# Mutating a minibinder against a DUF4116 domain-containing protein

Target, a DUF4116 domain-containing protein: MIIAAIQNEGWALEEASEELRNDKDIVLAAVKKRPSRLRYASEKLKNDKDAVLAAVKQDGYALEFASPQLQNDKDVVLAAVQQNGWALQYASSALKDNLDIVQAAVQQNGWALQYVSRELQKNEELIKLARLTRK

Starting minibinder: MSYAYKKLKALQVRIEAAEESGELAETKEGFSQQVEGIIKRFPDDIESPKSKEQVKALAEKLRSIIANAEQ

Predicted complex (target, then binder):
């Protein structure tokens, strides 16, 4: 019953045992239903690239709950900011200084410019892009 | 305290600082997106039902501060 509730609704993961929170199929089902449920996954699964990609592609804000290693993973962060430029705030400092990542974030949402590195905030092409994509 | 409420409280500090510095009118659209994003993305995910009213009240307060910002 608890397993079925996690698989169908994804709302009970916070009450699940450590074993269930570390079960990749269970966590993937919960995240597919509600990406923010990645918050309750084990630290191992927060570092699982497949699980984190599934979450951030649906809701880039799920990057907040990924491991520090995956917050520094270019593929994961790119997927997150393409879904939601605000997710840039949860990227590593190194990726906030990465022009490819920053361009994707600002293209999605010009307000993301506030989270780029101090040096890139002065970049004229990024400022111009942010002006065009702010809503 | 719900996760959404915690996020809105942190945002409140930033909004009020921008209001006091006179920068809120320039930045209010970004703050509005952040308020609405918190509400939209967390109503059903990690929020206790009992905290929904607290979240609603704080969101309305922040919307009011943002709406009153002078251009």

All structures and outcomes here come from computer predictions, with nothing measured in the lab.

## 1. G30N, D44E and I46V

These mutations weakened the modelled interaction relative to the starting design, which remained the reference. On the binder's second helix, G30 had grazed the target's W86 and W111, and D44 its R34 and R37, while loop residue I46 made no lasting contact. Larger side chains at 30 and 44 may have crowded the interface, but the candidate could not be placed reliably enough to tell.

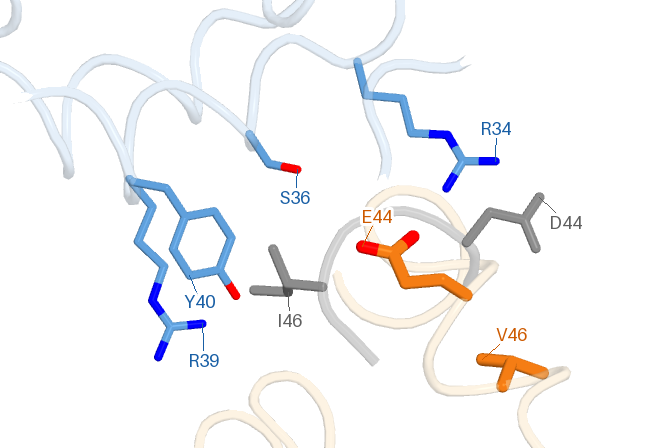
D44E and I46V near the target's R34, S36, R39 and Y40, with old side chains in gray, new ones in orange and target residues in blue. In every panel, a dashed line is a polar contact in that particular model; the discussion ignores those that don't recur across predictions.

## 2. T27Q and E47K

The modelled interaction got stronger, making this candidate the reference. In the binder's loop, E47 had lacked a stable partner, whereas K47 formed a salt bridge with the target's E15. Trading like charges for opposite ones plausibly helped, though T27Q came with it. That second-helix position still only brushed the target's W111. Elsewhere, binder D44 gained a salt bridge to target R34.

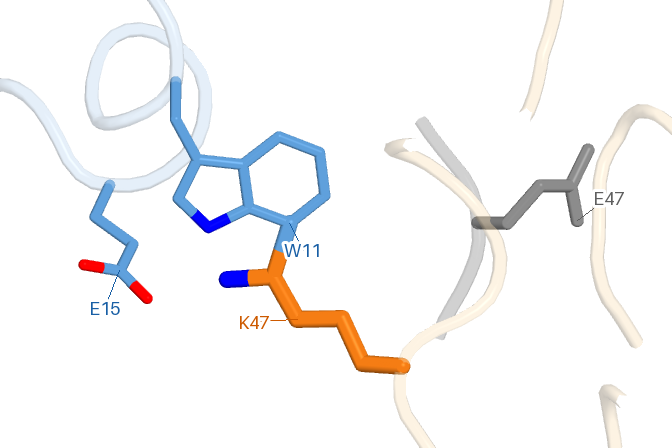
E47K beside the target's W11 and E15.

## 3. Y3W, E29D and R41K

This trio made the modelled interaction much weaker, with no dependable docking, and was discarded. Y3, on the binder's first helix, had rested against the target's R39, E64 and F65 and hydrogen-bonded to E64. Binder E29 had lain against target W111 and K135, and binder R41 against target Y61, with a backbone hydrogen bond to S36. Even these similar replacements change shape and reach: tryptophan, for example, is bulkier than tyrosine and lacks its hydroxyl.

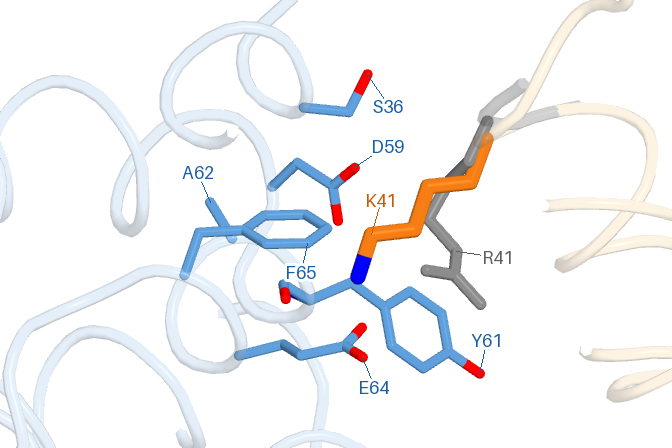
R41K among the target's S36, D59, Y61, E64 and F65.

## 4. A10P and K47E

The modelled interaction weakened sharply, so the reference stood. No reliable complex emerged. K47E removed the charge pairing with the target's E15, but the starting design had managed with glutamate there. That casts suspicion on A10P: although A10 had no regular target contact, proline could have disrupted the binder's first helix.

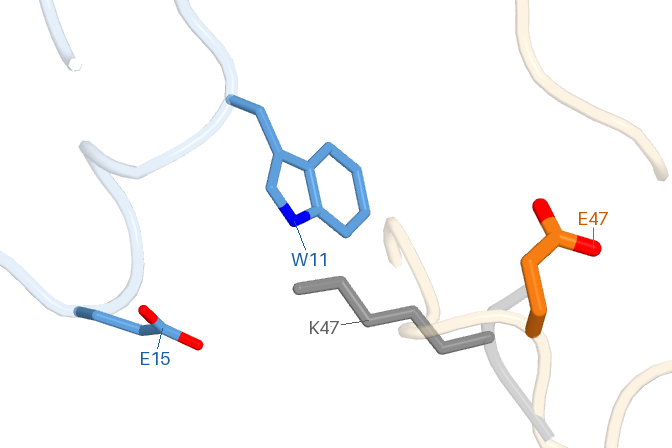
K47E with the target's W11 and E15.

## 5. E29S and P43A

Here the modelled interaction strengthened, and both second-helix mutations were kept. Binder E29 had leaned on the target's W111 and K135, while the smaller serine hydrogen-bonded to W111. P43A gave up contact with target R34, but alanine may suit a helix better than proline.

Nearby, binder D45 traded a salt bridge with target R39 for one with R34. Binder D44 lost its bridge to target R37, and binder R41 its backbone bond to target S36. Neither mutation can take sole credit for the net gain.

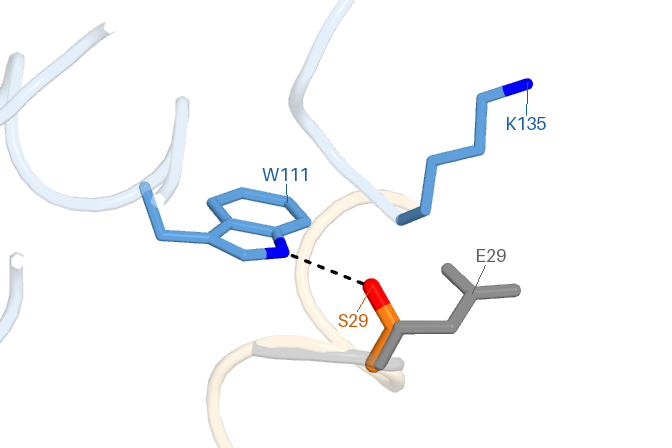
E29S next to the target's W111 and K135.

## 6. E26D, A43F and S48D

A stronger modelled interaction made this the next reference, though the mutated residues' contacts don't explain why. Position 26 still just skimmed the target's W111, and neither 43 nor loop position 48 held a steady contact.

The differences lay elsewhere. Binder R41 regained its backbone bond to target S36 and hydrogen-bonded to the backbone of Y61, while binder K47 settled against target W11. Hydrogen bonds from binder K7 to target Y90 and from binder R14 to target Y115 disappeared.

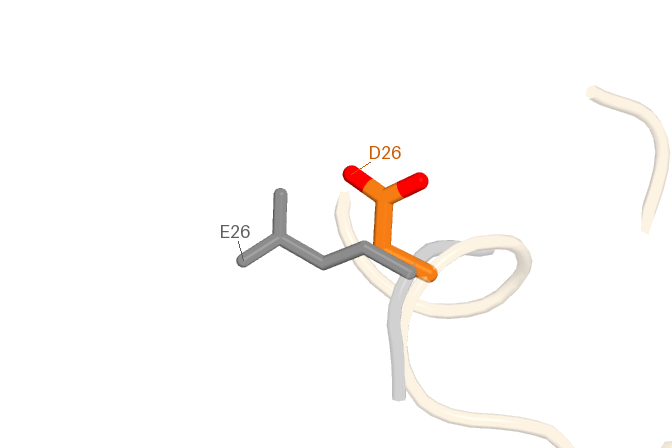
E26D, with no target residue close enough to draw.

## 7. K6L, F42L, F43L and S51Q

With these mutations the modelled interaction became far weaker, and none was retained. Of the binder residues changed, only F42 had consistently touched the target, at S36 and F65. Leucine may not fill the space of that flat aromatic ring. The placement was uncertain, however, and the other mutations could have affected the binder's fold.

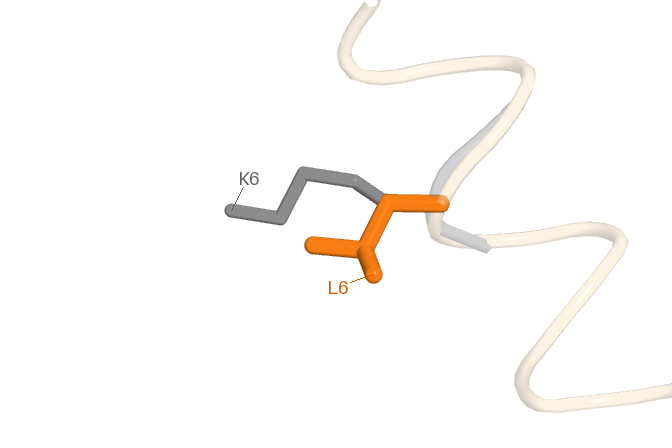
K6L, with no target residue within drawing range.

## 8. Q27R and D45A

This pair was dropped after a large weakening of the modelled interaction left no credible binding position. Binder D45 had formed salt bridges with the target's R34 and R37, which alanine cannot do. Binder Q27 had by then come to rest against target W111, so arginine may also have disturbed that end of the second helix.

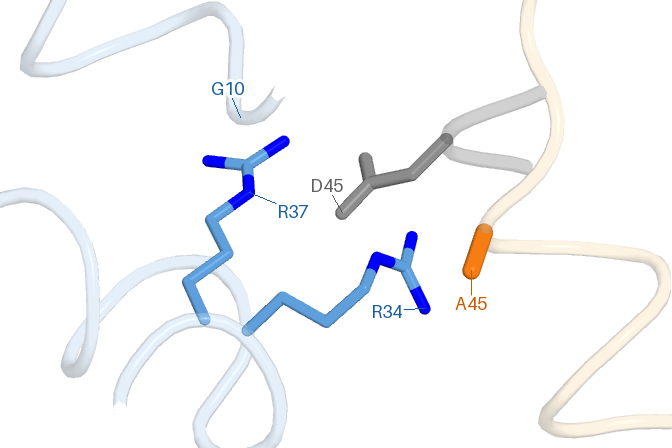
D45A near the target's G10, R34 and R37.

## 9. Y3F, Q33R and D45W

The modelled interaction was much weaker, and the reference stayed. Y3F removed the hydroxyl that could bond to the target's E64. Q33R put a longer, charged side chain where glutamine had lain against target W86 and hydrogen-bonded to it and N109. D45W replaced the acid facing target R34 and R37 with a bulky ring. Any of these could explain why the binder found no convincing placement.

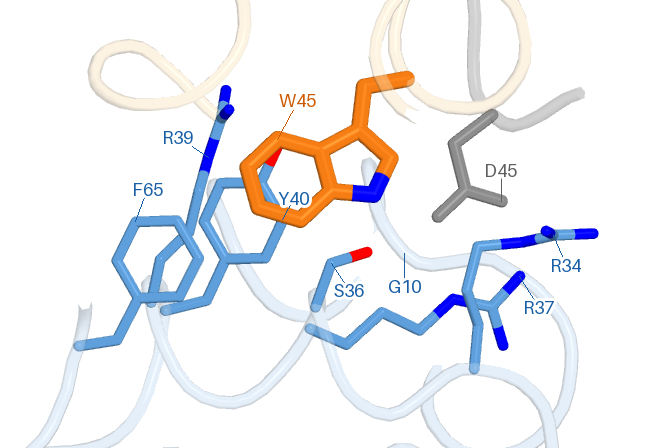
D45W among target residues including R34, R37, R39 and F65.

## 10. Q34A and R41N

These substitutions greatly weakened the modelled interaction and were not kept. Binder Q34 had contacted the target's W86 and hydrogen-bonded to Y115. Binder R41 had stretched along target Y61, with bonds to its backbone and to S36, plus a salt bridge to E64. Shorter, neutral side chains probably could not maintain this network, although the resulting arrangement was uncertain.

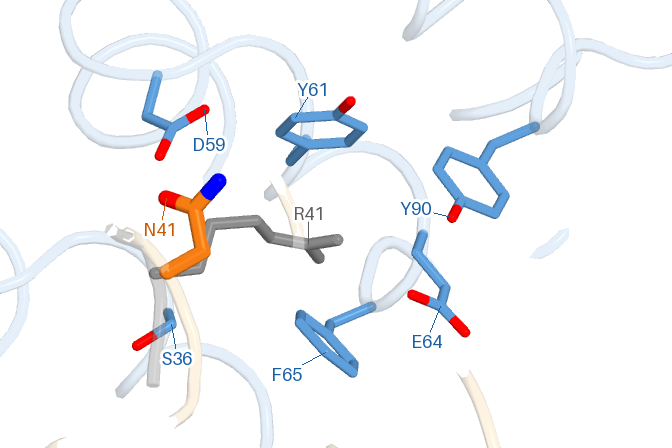
R41N with target residues including S36, Y61 and E64.

## 11. D26I and Q34I

The candidate was set aside with a far weaker modelled interaction and no trustworthy complex. Binder D26 had hardly reached the target's W111, making binder Q34 the more obvious suspect. Isoleucine branches close to the backbone and may fit poorly against target W86. It also cannot hydrogen-bond to target Y115 through its side chain.

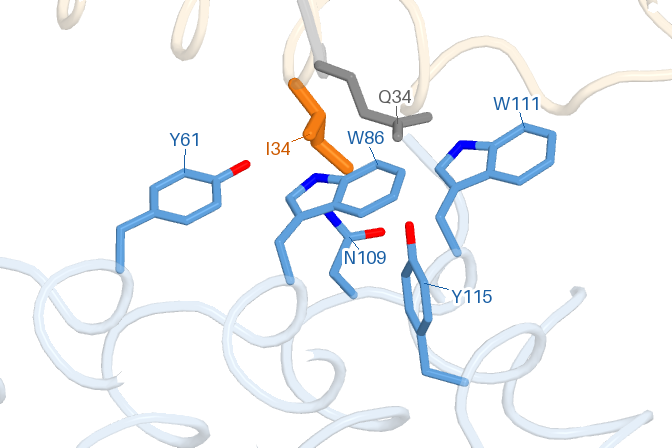
Q34I near target residues including W86, W111 and Y115.

## 12. S29F, Q33L and R41V

The modelled interaction weakened drastically, leaving the reference in place. All of these mutations made polar second-helix residues hydrophobic, removing the groups that had bonded to the target's W111 (from S29), W86 and N109 (from Q33), and Y61 and E64 (from R41). The binder no longer docked reliably, suggesting that this aromatic surface needs hydrogen-bond partners as well as nonpolar contact.

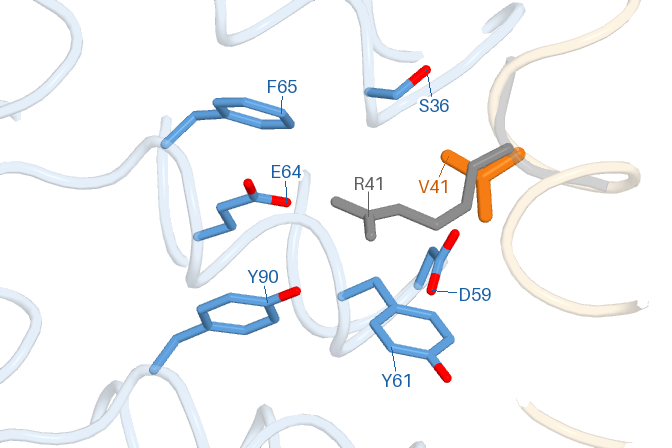
R41V beside target residues including S36, Y61 and E64.

## 13. K7F, R14Y, Q34F and D44Q

This set produced a much weaker modelled interaction and was rejected, with its position on the target unresolved. On the first helix, K7 had paired with the target's E64 and R14 had hydrogen-bonded to its Q114. On the second, Q34 had met target W86 and Y115, and D44 had paired with target R34. Lost charges and added bulk are both plausible causes.

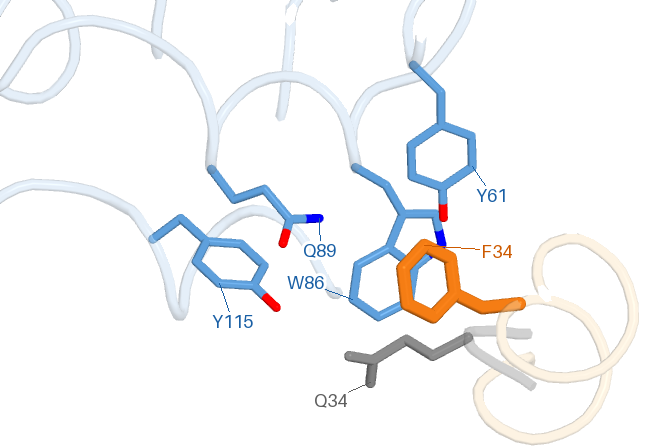
Q34F with the target's Y61, W86, Q89 and Y115.

## 14. E19D, K40R, K47L and S64T

Together these strengthened the modelled interaction, and the candidate became the reference. Binder R40 kept lysine's backbone bond to the target's R34 and added a salt bridge to D59, perhaps through arginine's longer reach. Binder L47 stayed against target W11, a good match for a hydrophobic side chain, but gave up the bridge to E15.

Binder positions 19 and 64 made no persistent contacts, and binder Q34 lost its bond to target Y115. Neither lost bond was evidently essential here. K40R is a plausible contributor, but was not tested alone.

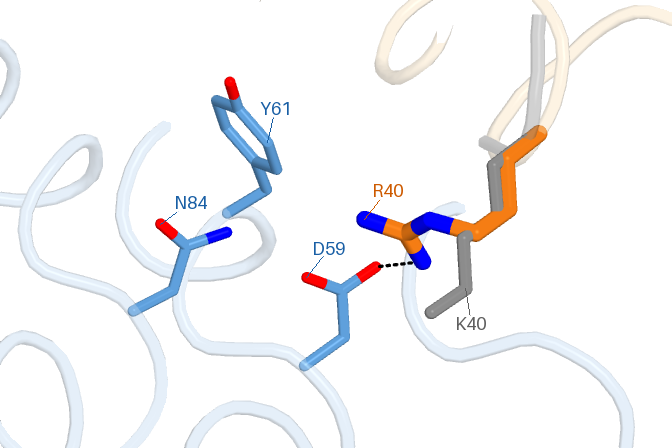
K40R near the target's D59, Y61 and N84.

## 15. E20A and S32N

The modelled interaction was essentially unchanged, so the reference was retained. Neither binder position, on the first and second helices respectively, engaged the target steadily before or after. Binder Y3 picked up some close contact with target E64, without apparent benefit.

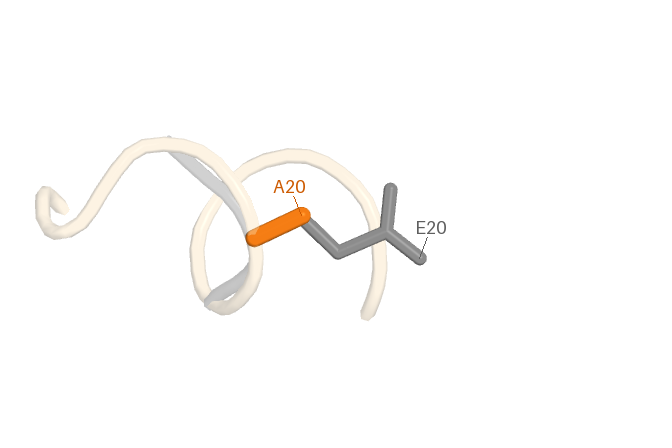
E20A, with no target residue near enough to show.

## 16. Y3H, G30R, D45A and L47R

These mutations left the modelled interaction far weaker, without a reliable docking, and were discarded. Histidine offered a smaller ring where binder Y3 had met the target's R39, F65 and E64. G30R added bulk beside target W86 and W111, D45A removed the charge facing target R34 and R37, and L47R put a charge beside target W11. Their separate effects are unknown.

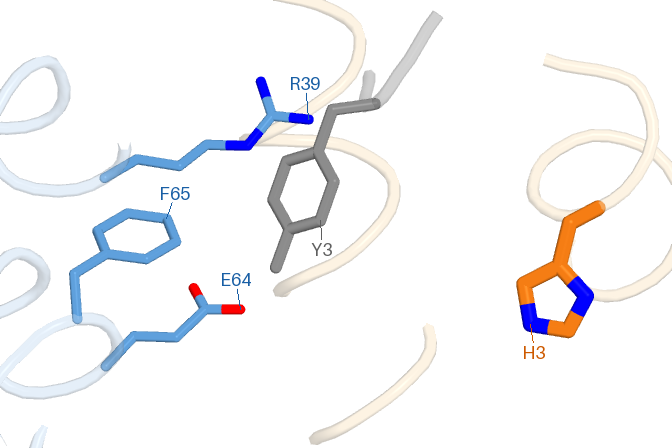
Y3H beside the target's R39, E64 and F65.

## The best design and what the target wants

Candidate 14 was the best overall, with a confidently predicted interface and a much stronger modelled interaction than the start. It carried E19D, E26D, T27Q, E29S, K40R, P43F, E47L, S48D and S64T.

Final sequence: MSYAYKKLKALQVRIEAADESGELADQKSGFSQQVEGIIRRFFDDILDPKSKEQVKALAEKLRTIIANAEQ

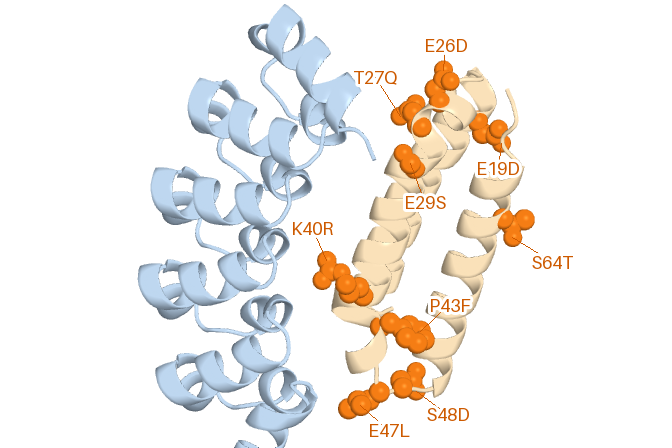
The final complex, with the target in pale blue, the binder in pale orange and side chains that differ from the start as orange spheres.

The predictions favor a second helix that matches the target's changing chemistry along its length. At one end, neutral polar residues meet the target's tryptophans: Q27 and S29 at W111, and Q33 and Q34 at W86, with Q33 also bonding to N109. Farther along, binder R40 and R41 pair with target D59 and E64, R41 lies along target Y61, and aromatic F42 meets target S36 and F65. The acidic D44 and D45 then face target R34, with D45 also reaching R37.

On the first helix, the predictions favor tyrosine at 3 against the target's R39, E64 and F65, a positive charge at 7 for E64, and a hydrogen-bonding arginine at 14 for Q114. In the loop, leucine at 47 suits target W11.

They argue against removing the acid at 45, shortening R41, replacing Y3, Q33 or Q34, enlarging G30, or putting proline in the first helix. Since every candidate combined mutations, these preferences are inferences about individual positions.